Side-chain replacements in a nanobody against FeoA

The target is the iron transporter FeoA from Synergistota: MNLVEMKSGDRAVIKMLPEGEAAQRLEALGLRSGKEIEKISCMPFGGPVTVMLEGRHFAVSHSIAEHIEIEKADSL

The starting nanobody, numbered sequentially along its chain, is: EVQLVESGGGLVQPGGSLRLSCAASGFTYSYPVDSWVRQAPGKGLEWVAVIDSNTGFIDYVDSVKGRFTISRDNAKKSLYLQMNSLRAEDTAVYYCARLEIERRGGRSTYSYVRGQGTLVTVSS

Here is the predicted structure of the unmutated complex.
Amino acid sequence: MNLVEMKSGDRAVIKMLPEGEAAQRLEALGLRSGKEIEKISCMPFGGPVTVMLEGRHFAVSHSIAEHIEIEKADSL
Amino acid sequence: EVQLVESGGGLVQPGGSLRLSCAASGFTYSYPVDSWVRQAPGKGLEWVAVIDSNTGFIDYVDSVKGRFTISRDNAKKSLYLQMNSLRAEDTAVYYCARLEIERRGGRSTYSYVRGQGTLVTVSS
């Protein structure tokens, strides 16, 4: 499933990010495969998705978020 | 409580430029996530650009990449959208929007605020 499909408050582990310059910048800021995140919010109308990672929030554009593969952590 | 007010809209010819401003008032210590969204006549809202003040991350909808630039001036509490090479399809009411995020006691809380909008008309 992808990051857009998560509900607010869900936790998940990032499995894969898409290719592209914006995704590479997010990886450099620490949003990488293997990291556990909590979904904070999704702005409507194709707006950015905001997640919490290690006490910091990250805004991710919708076009990137829909290609970030995650695995929900509800059984962890 | 933060309030957002947009300005800078107007009538411009195709290929022209405009700079939109969004003034924020109110008190905040957090680093907000700011966006521009727009609504074309008879259409739904469309997200245009985002800036994450915490990380410096910036992104745009594909149709405006290379033409629009989002920026912030934290000292003036202002968000900007520089719009170049304007096209008829950019005609819309433009809103600034802010997600403020606070973390208290290990719990994140947030609030979403949107302004009333400024009209941009691109017409030959």

Nothing here is measured; all structures and outcomes are computed predictions.

Design 1 changes S to H at position 108 in CDR3, where the serine only grazes target I40 and M52. Once histidine is in the sequence, predicted affinity is higher. The ring rests against both residues, probably because it reaches a hydrophobic patch that serine is too short to cover. This becomes the working design.

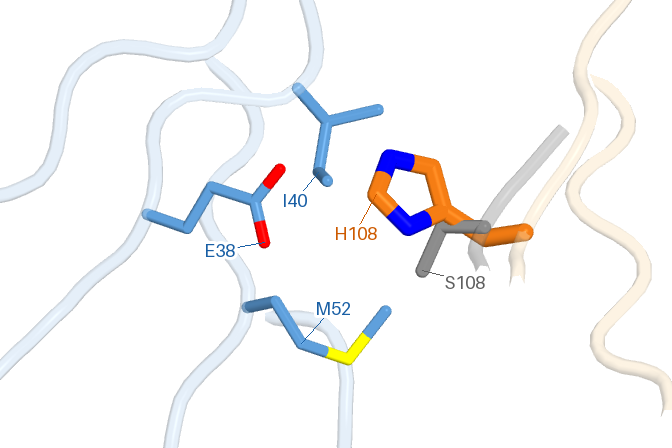
S to H at position 108 near target E38, I40 and M52, with the old side chain gray, the new one orange and target residues blue. Each close-up shows one of several predicted models, with close polar atoms joined by dashes; the text goes by what most predictions agree on, which may be fewer bonds.

Design 2 changes N to E at position 54 in CDR2 and Y to K at position 110 in CDR3. The asparagine touches target H57 and hydrogen-bonds to its backbone; the tyrosine touches target I40 and S41 and bonds to the I40 backbone. Were the binder to take on both, the expected result would be better binding. E54 adds a further hydrogen bond to target H57 and contact with target R56, whose charge may favor an acid. K110 keeps only the contacts with target I40, while binder R103 now meets target M52 and G55. Neither replacement can be credited alone, and both enter the working design.

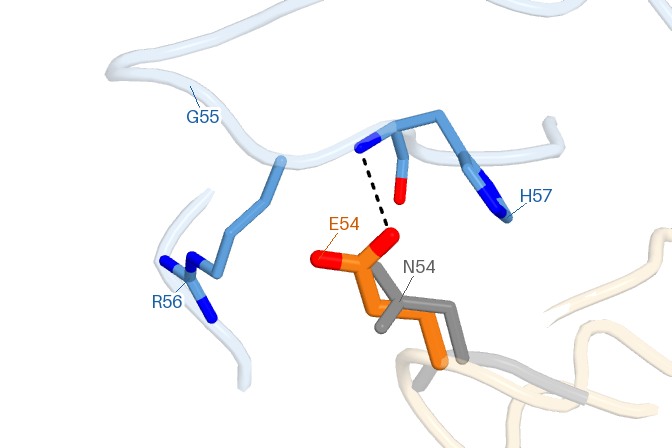
N to E at position 54, with target G55, R56 and H57.

Design 3 changes R to Y at position 103 in CDR3, where arginine lies against target M52 and hydrogen-bonds to the backbone of target G55. When this is modeled, the complex is greatly destabilized. Tyrosine keeps the methionine contact but loses the hydrogen bond, which may need arginine's long, flexible reach. The working design keeps R103.

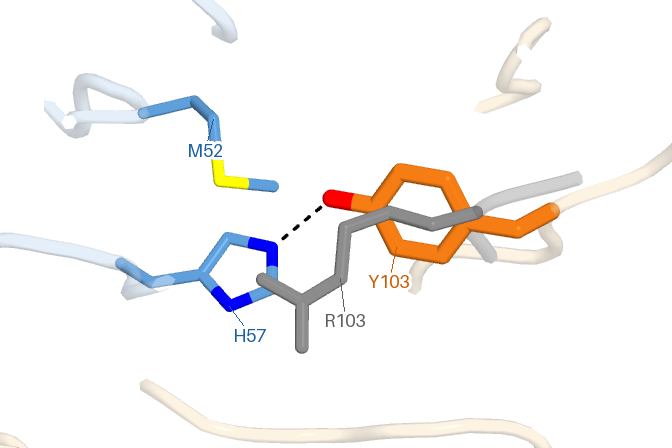
R to Y at position 103, with target M52 and H57 and the old binder overlaid on the new pose.

Design 4 changes E to R at position 54 and F to M at position 57, both in CDR2. The glutamate engages target R56 and H57; the phenylalanine touches target A22, R25, L26 and A59. With both in place, predicted affinity is far lower, and the pair is dropped. No reliable pose emerges, so repulsion from target R56 and lost aromatic packing are only possibilities.

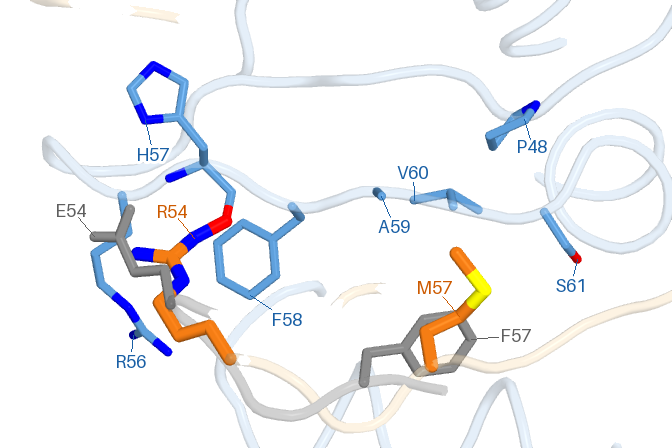
E to R at position 54 and F to M at position 57, with target P48 and R56 through S61.

Design 5 changes D to Y at position 59 in CDR2, where aspartate touches and hydrogen-bonds to target S61. Were the binder to adopt it, a large loss of binding would be expected. The variant cannot be placed with confidence, but a bulky ring plausibly fits poorly where a short acid meets a loop serine. The binder keeps D59.

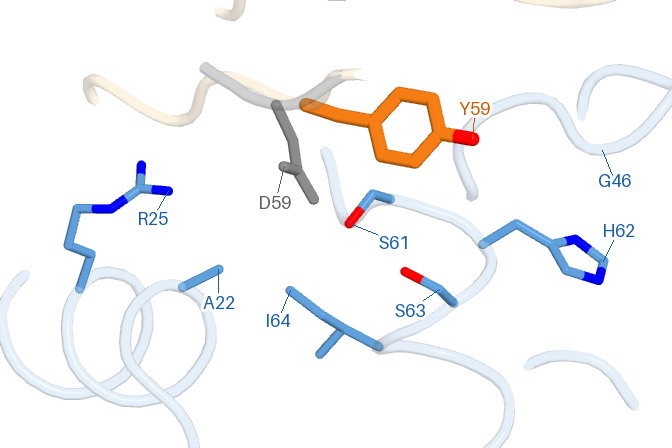
D to Y at position 59, overlaid on the earlier pose, with target residues including R25, S61 and S63.

Design 6 changes R to G at position 103 and H to V at position 108. The arginine contacts target M52 and G55; the histidine covers target I40 and M52 and by now hydrogen-bonds to target E38. The modeled complex is strongly destabilized. Glycine makes no lasting contact and valine only brushes target M52, suggesting that these side chains are too short for this patch. Neither is kept.

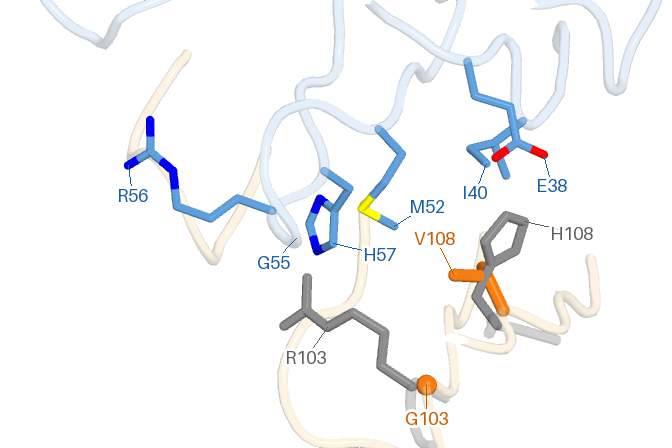
R to G at position 103 and H to V at position 108, with target residues including E38, I40, M52 and G55.

Design 7 changes T to F at position 55 in CDR2 and R to L at position 103. The threonine sits against target F58, and the arginine against target M52 and G55. Once both are in, computed affinity falls sharply, and they are discarded. There is no trustworthy pose to explain this, though phenylalanine may crowd the site and leucine's side chain cannot hydrogen-bond.

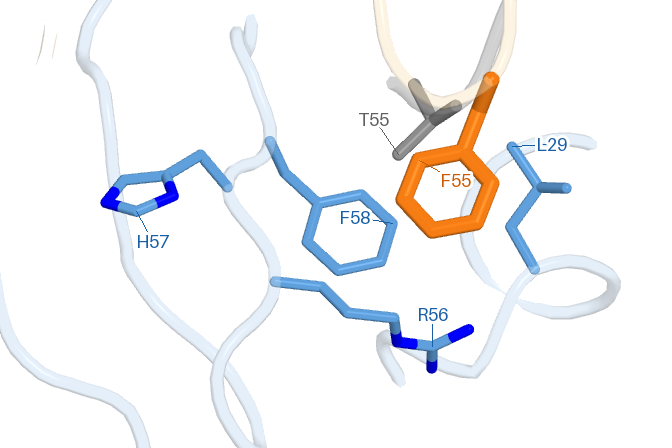
T to F at position 55, with target L29, R56, H57 and F58.

Design 8 changes V to I at position 33 in CDR1 and R to Y at position 103. The valine touches target A59, and the arginine target M52 and G55. Were the binder to carry both, predicted binding would be far weaker. Packing at both positions survives, but the bond to target G55 goes, and binder Y31, D52 and E54 each lose a contact with target H57. The tyrosine could account for the loss, as in design 3, leaving isoleucine's effect unclear. The working design stands.

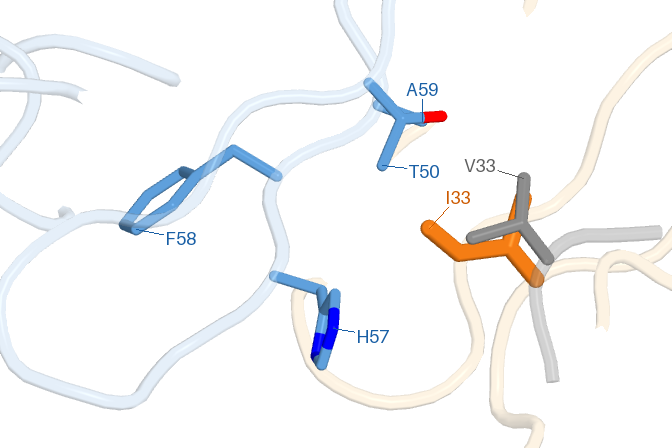
V to I at position 33, with target T50, H57, F58 and A59.

Design 9 changes D to R at position 52 and T to V at position 55, both in CDR2. The aspartate hydrogen-bonds to target H57 and the backbone of target A59; the threonine touches target F58. When the pair is modeled, the complex is severely destabilized and has no dependable pose. A long cation probably cannot stand in for a short acid against this strand, though valine may contribute too. Both are dropped.

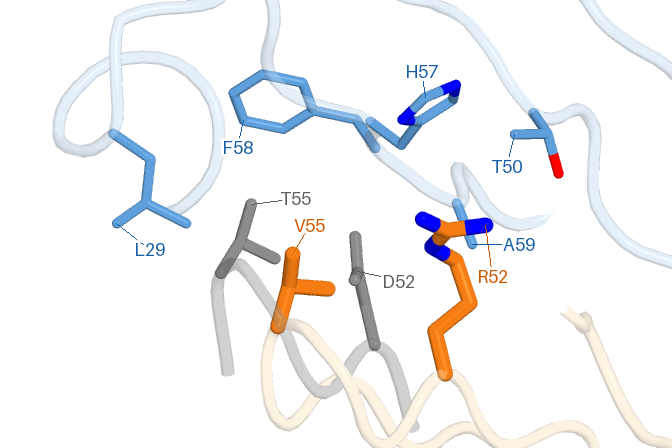
D to R at position 52 and T to V at position 55, with target L29, T50, H57, F58 and A59.

Design 10 changes I to Y at position 58 in CDR2 and R to Y at position 103. The isoleucine's backbone hydrogen-bonds to target R25, while the arginine contacts target M52 and G55. With both tyrosines in the sequence, predicted affinity is about unchanged. Y58 keeps the backbone bond and also leans on target R25, while hydrogen bonds to target G55 and several to target H57 disappear. Comparison with design 3 suggests that Y58 offsets the cost of Y103, perhaps through that added packing. The working design stays as it is.

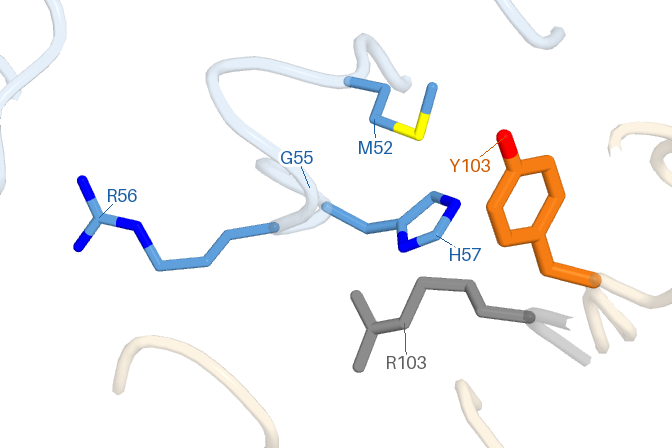
R to Y at position 103, with target M52, G55, R56 and H57.

Design 11 changes Y to R at position 31 in CDR1 and D to E at position 52. The tyrosine's backbone bonds to target H57, and the aspartate bonds to target H57 and A59. Were the binder to take these on, the computed result would be a large loss of binding. Yet the hydrogen bonds persist and E52 adds packing against target H57 and F58, so the contacts do not explain it. Neither is kept.

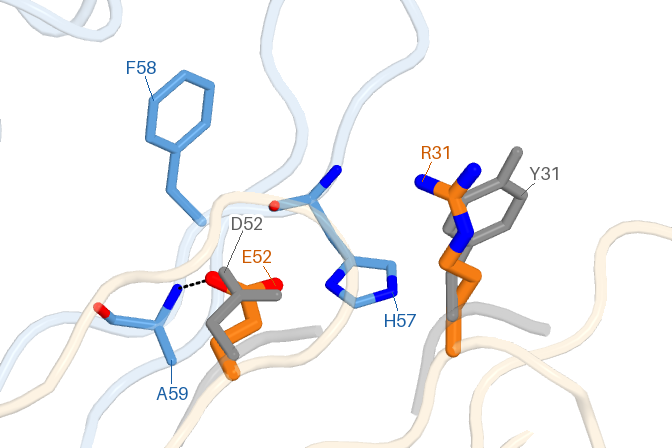
Y to R at position 31 and D to E at position 52, with target H57, F58 and A59.

Design 12 changes T to A at position 55 and F to M at position 57. The threonine meets target F58; the phenylalanine spans target A22, R25, L26 and A59. In the model, the complex is much less stable. Alanine still touches target F58, but methionine retains only target L26, and binder I58 loses its bond to target R25. Thinner coverage of the helix is a likely cause, though not isolated. Both are set aside.

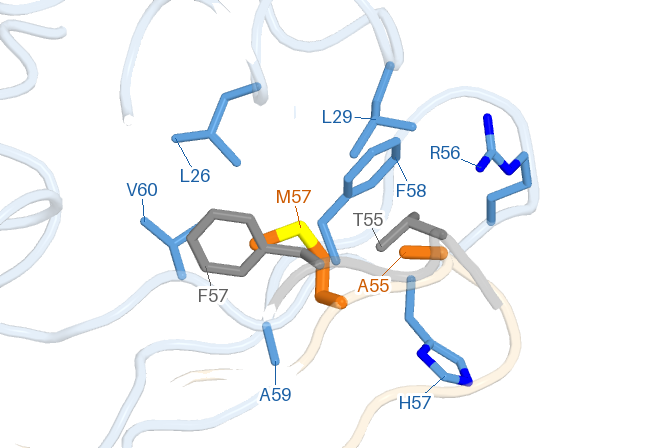
T to A at position 55 and F to M at position 57, with target residues including L26, L29 and F58.

Design 13 changes P to Y at position 32 in CDR1 and R to K at position 107 in CDR3. The proline just skims target H57, and the arginine has no stable contact. Once both are in the sequence, predicted affinity is higher. Neither new residue holds onto the target, but binder Y31 gains target T50, and binder V33 and L99 gain target M43, while some contacts with target R56 and H57 lapse. The benefit appears indirect, perhaps from the loops resettling. Both join the working design.

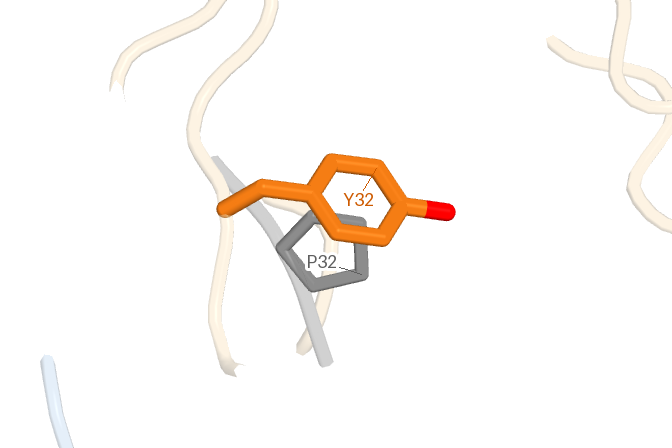
P to Y at position 32, with no target residue near enough to draw.

Design 14 changes Y to G at position 112 in CDR3, where the ring lies on target M43 and P44. Were the binder to accept it, weaker binding would be expected. Glycine makes no persistent contact, and binder V33 and K110 lose their packing against target M43 and I40, respectively. The ring probably both covers this nonpolar patch and steadies its neighbors. Y112 stays.

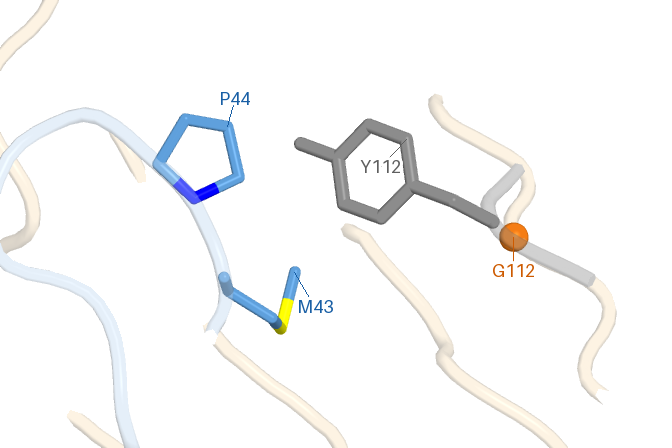
Y to G at position 112, with target M43 and P44.

Design 15 changes D to T at position 52 and F to M at position 57. The aspartate now touches target A59 and bonds to its backbone; the phenylalanine touches target A22 and L26. When these are modeled, the complex is greatly destabilized, and neither is kept. The pose is too uncertain to read, but the pair may loosen the hold on strand and helix together.

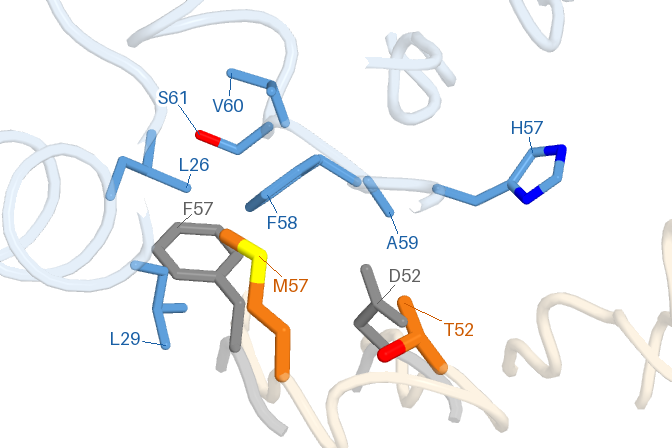
D to T at position 52 and F to M at position 57, with target L26, L29 and H57 through S61.

Design 16 changes Y to F at position 31 and F to L at position 57. The tyrosine touches target T50 and H57 and bonds to the backbone of target A59; the phenylalanine rests on target A22 and L26. With both in place, predicted affinity is far lower. F31 keeps the packing without the hydrogen bond, L57 leaves the helix for target V60, and binder I58 loses its bond to target R25. The missing hydroxyl, the missing ring or both could be responsible. The pair is dropped.

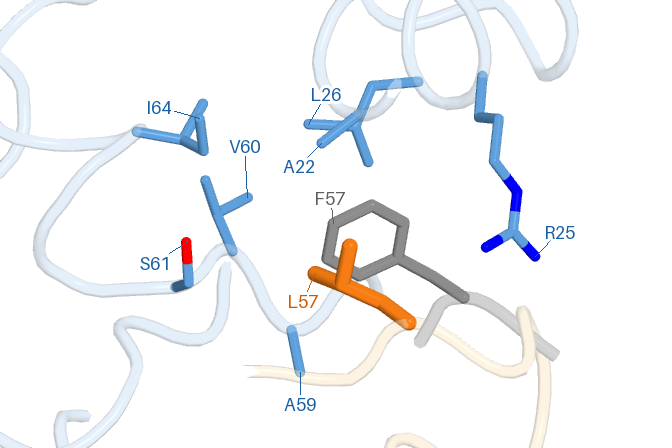
F to L at position 57, with target residues including A22, R25, L26 and V60.

The best overall is design 13, which carries Y32, E54, K107, H108 and K110. Its predicted binding is far better than that of the starting nanobody, and its modeled interface is moderately confident. Its sequence is: EVQLVESGGGLVQPGGSLRLSCAASGFTYSYYVDSWVRQAPGKGLEWVAVIDSETGFIDYVDSVKGRFTISRDNAKKSLYLQMNSLRAEDTAVYYCARLEIERRGGKHTKSYVRGQGTLVTVSS

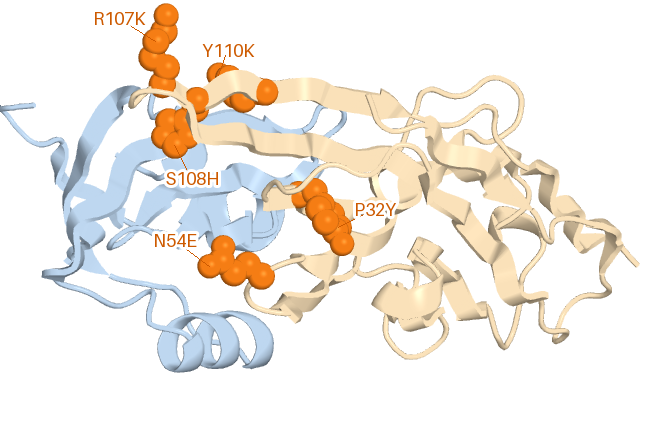
The whole final complex, with the target pale blue, the binder pale orange and side chains that differ from the start as orange spheres.

Against FeoA, the predictions favor a CDR2 with aromatic F57 on the helix at target A22 and L26, modestly sized T55 beside target F58, and short acids at positions 52 and 59 that hydrogen-bond to the target's A59 backbone and S61. In CDR1 they favor Y31, which offers both a ring and a hydroxyl. Of these, only position 59 is tested alone. Framework L45 and W47 cover the target loop from F45 to P48 but are never varied.

In CDR3, the predictions favor side chains large enough to reach nonpolar patches, with H108 on target I40 and Y112 on target M43 and P44. Arginine is preferred at position 103, although it shows no steady contact in the final model. E54 with K110, and Y32 with K107, are supported only as pairs. The predictions argue against cutting CDR3 contact residues down to glycine, trading the ring at position 57 for methionine or leucine, and replacing either CDR2 aspartate, even where a replacement looks conservative.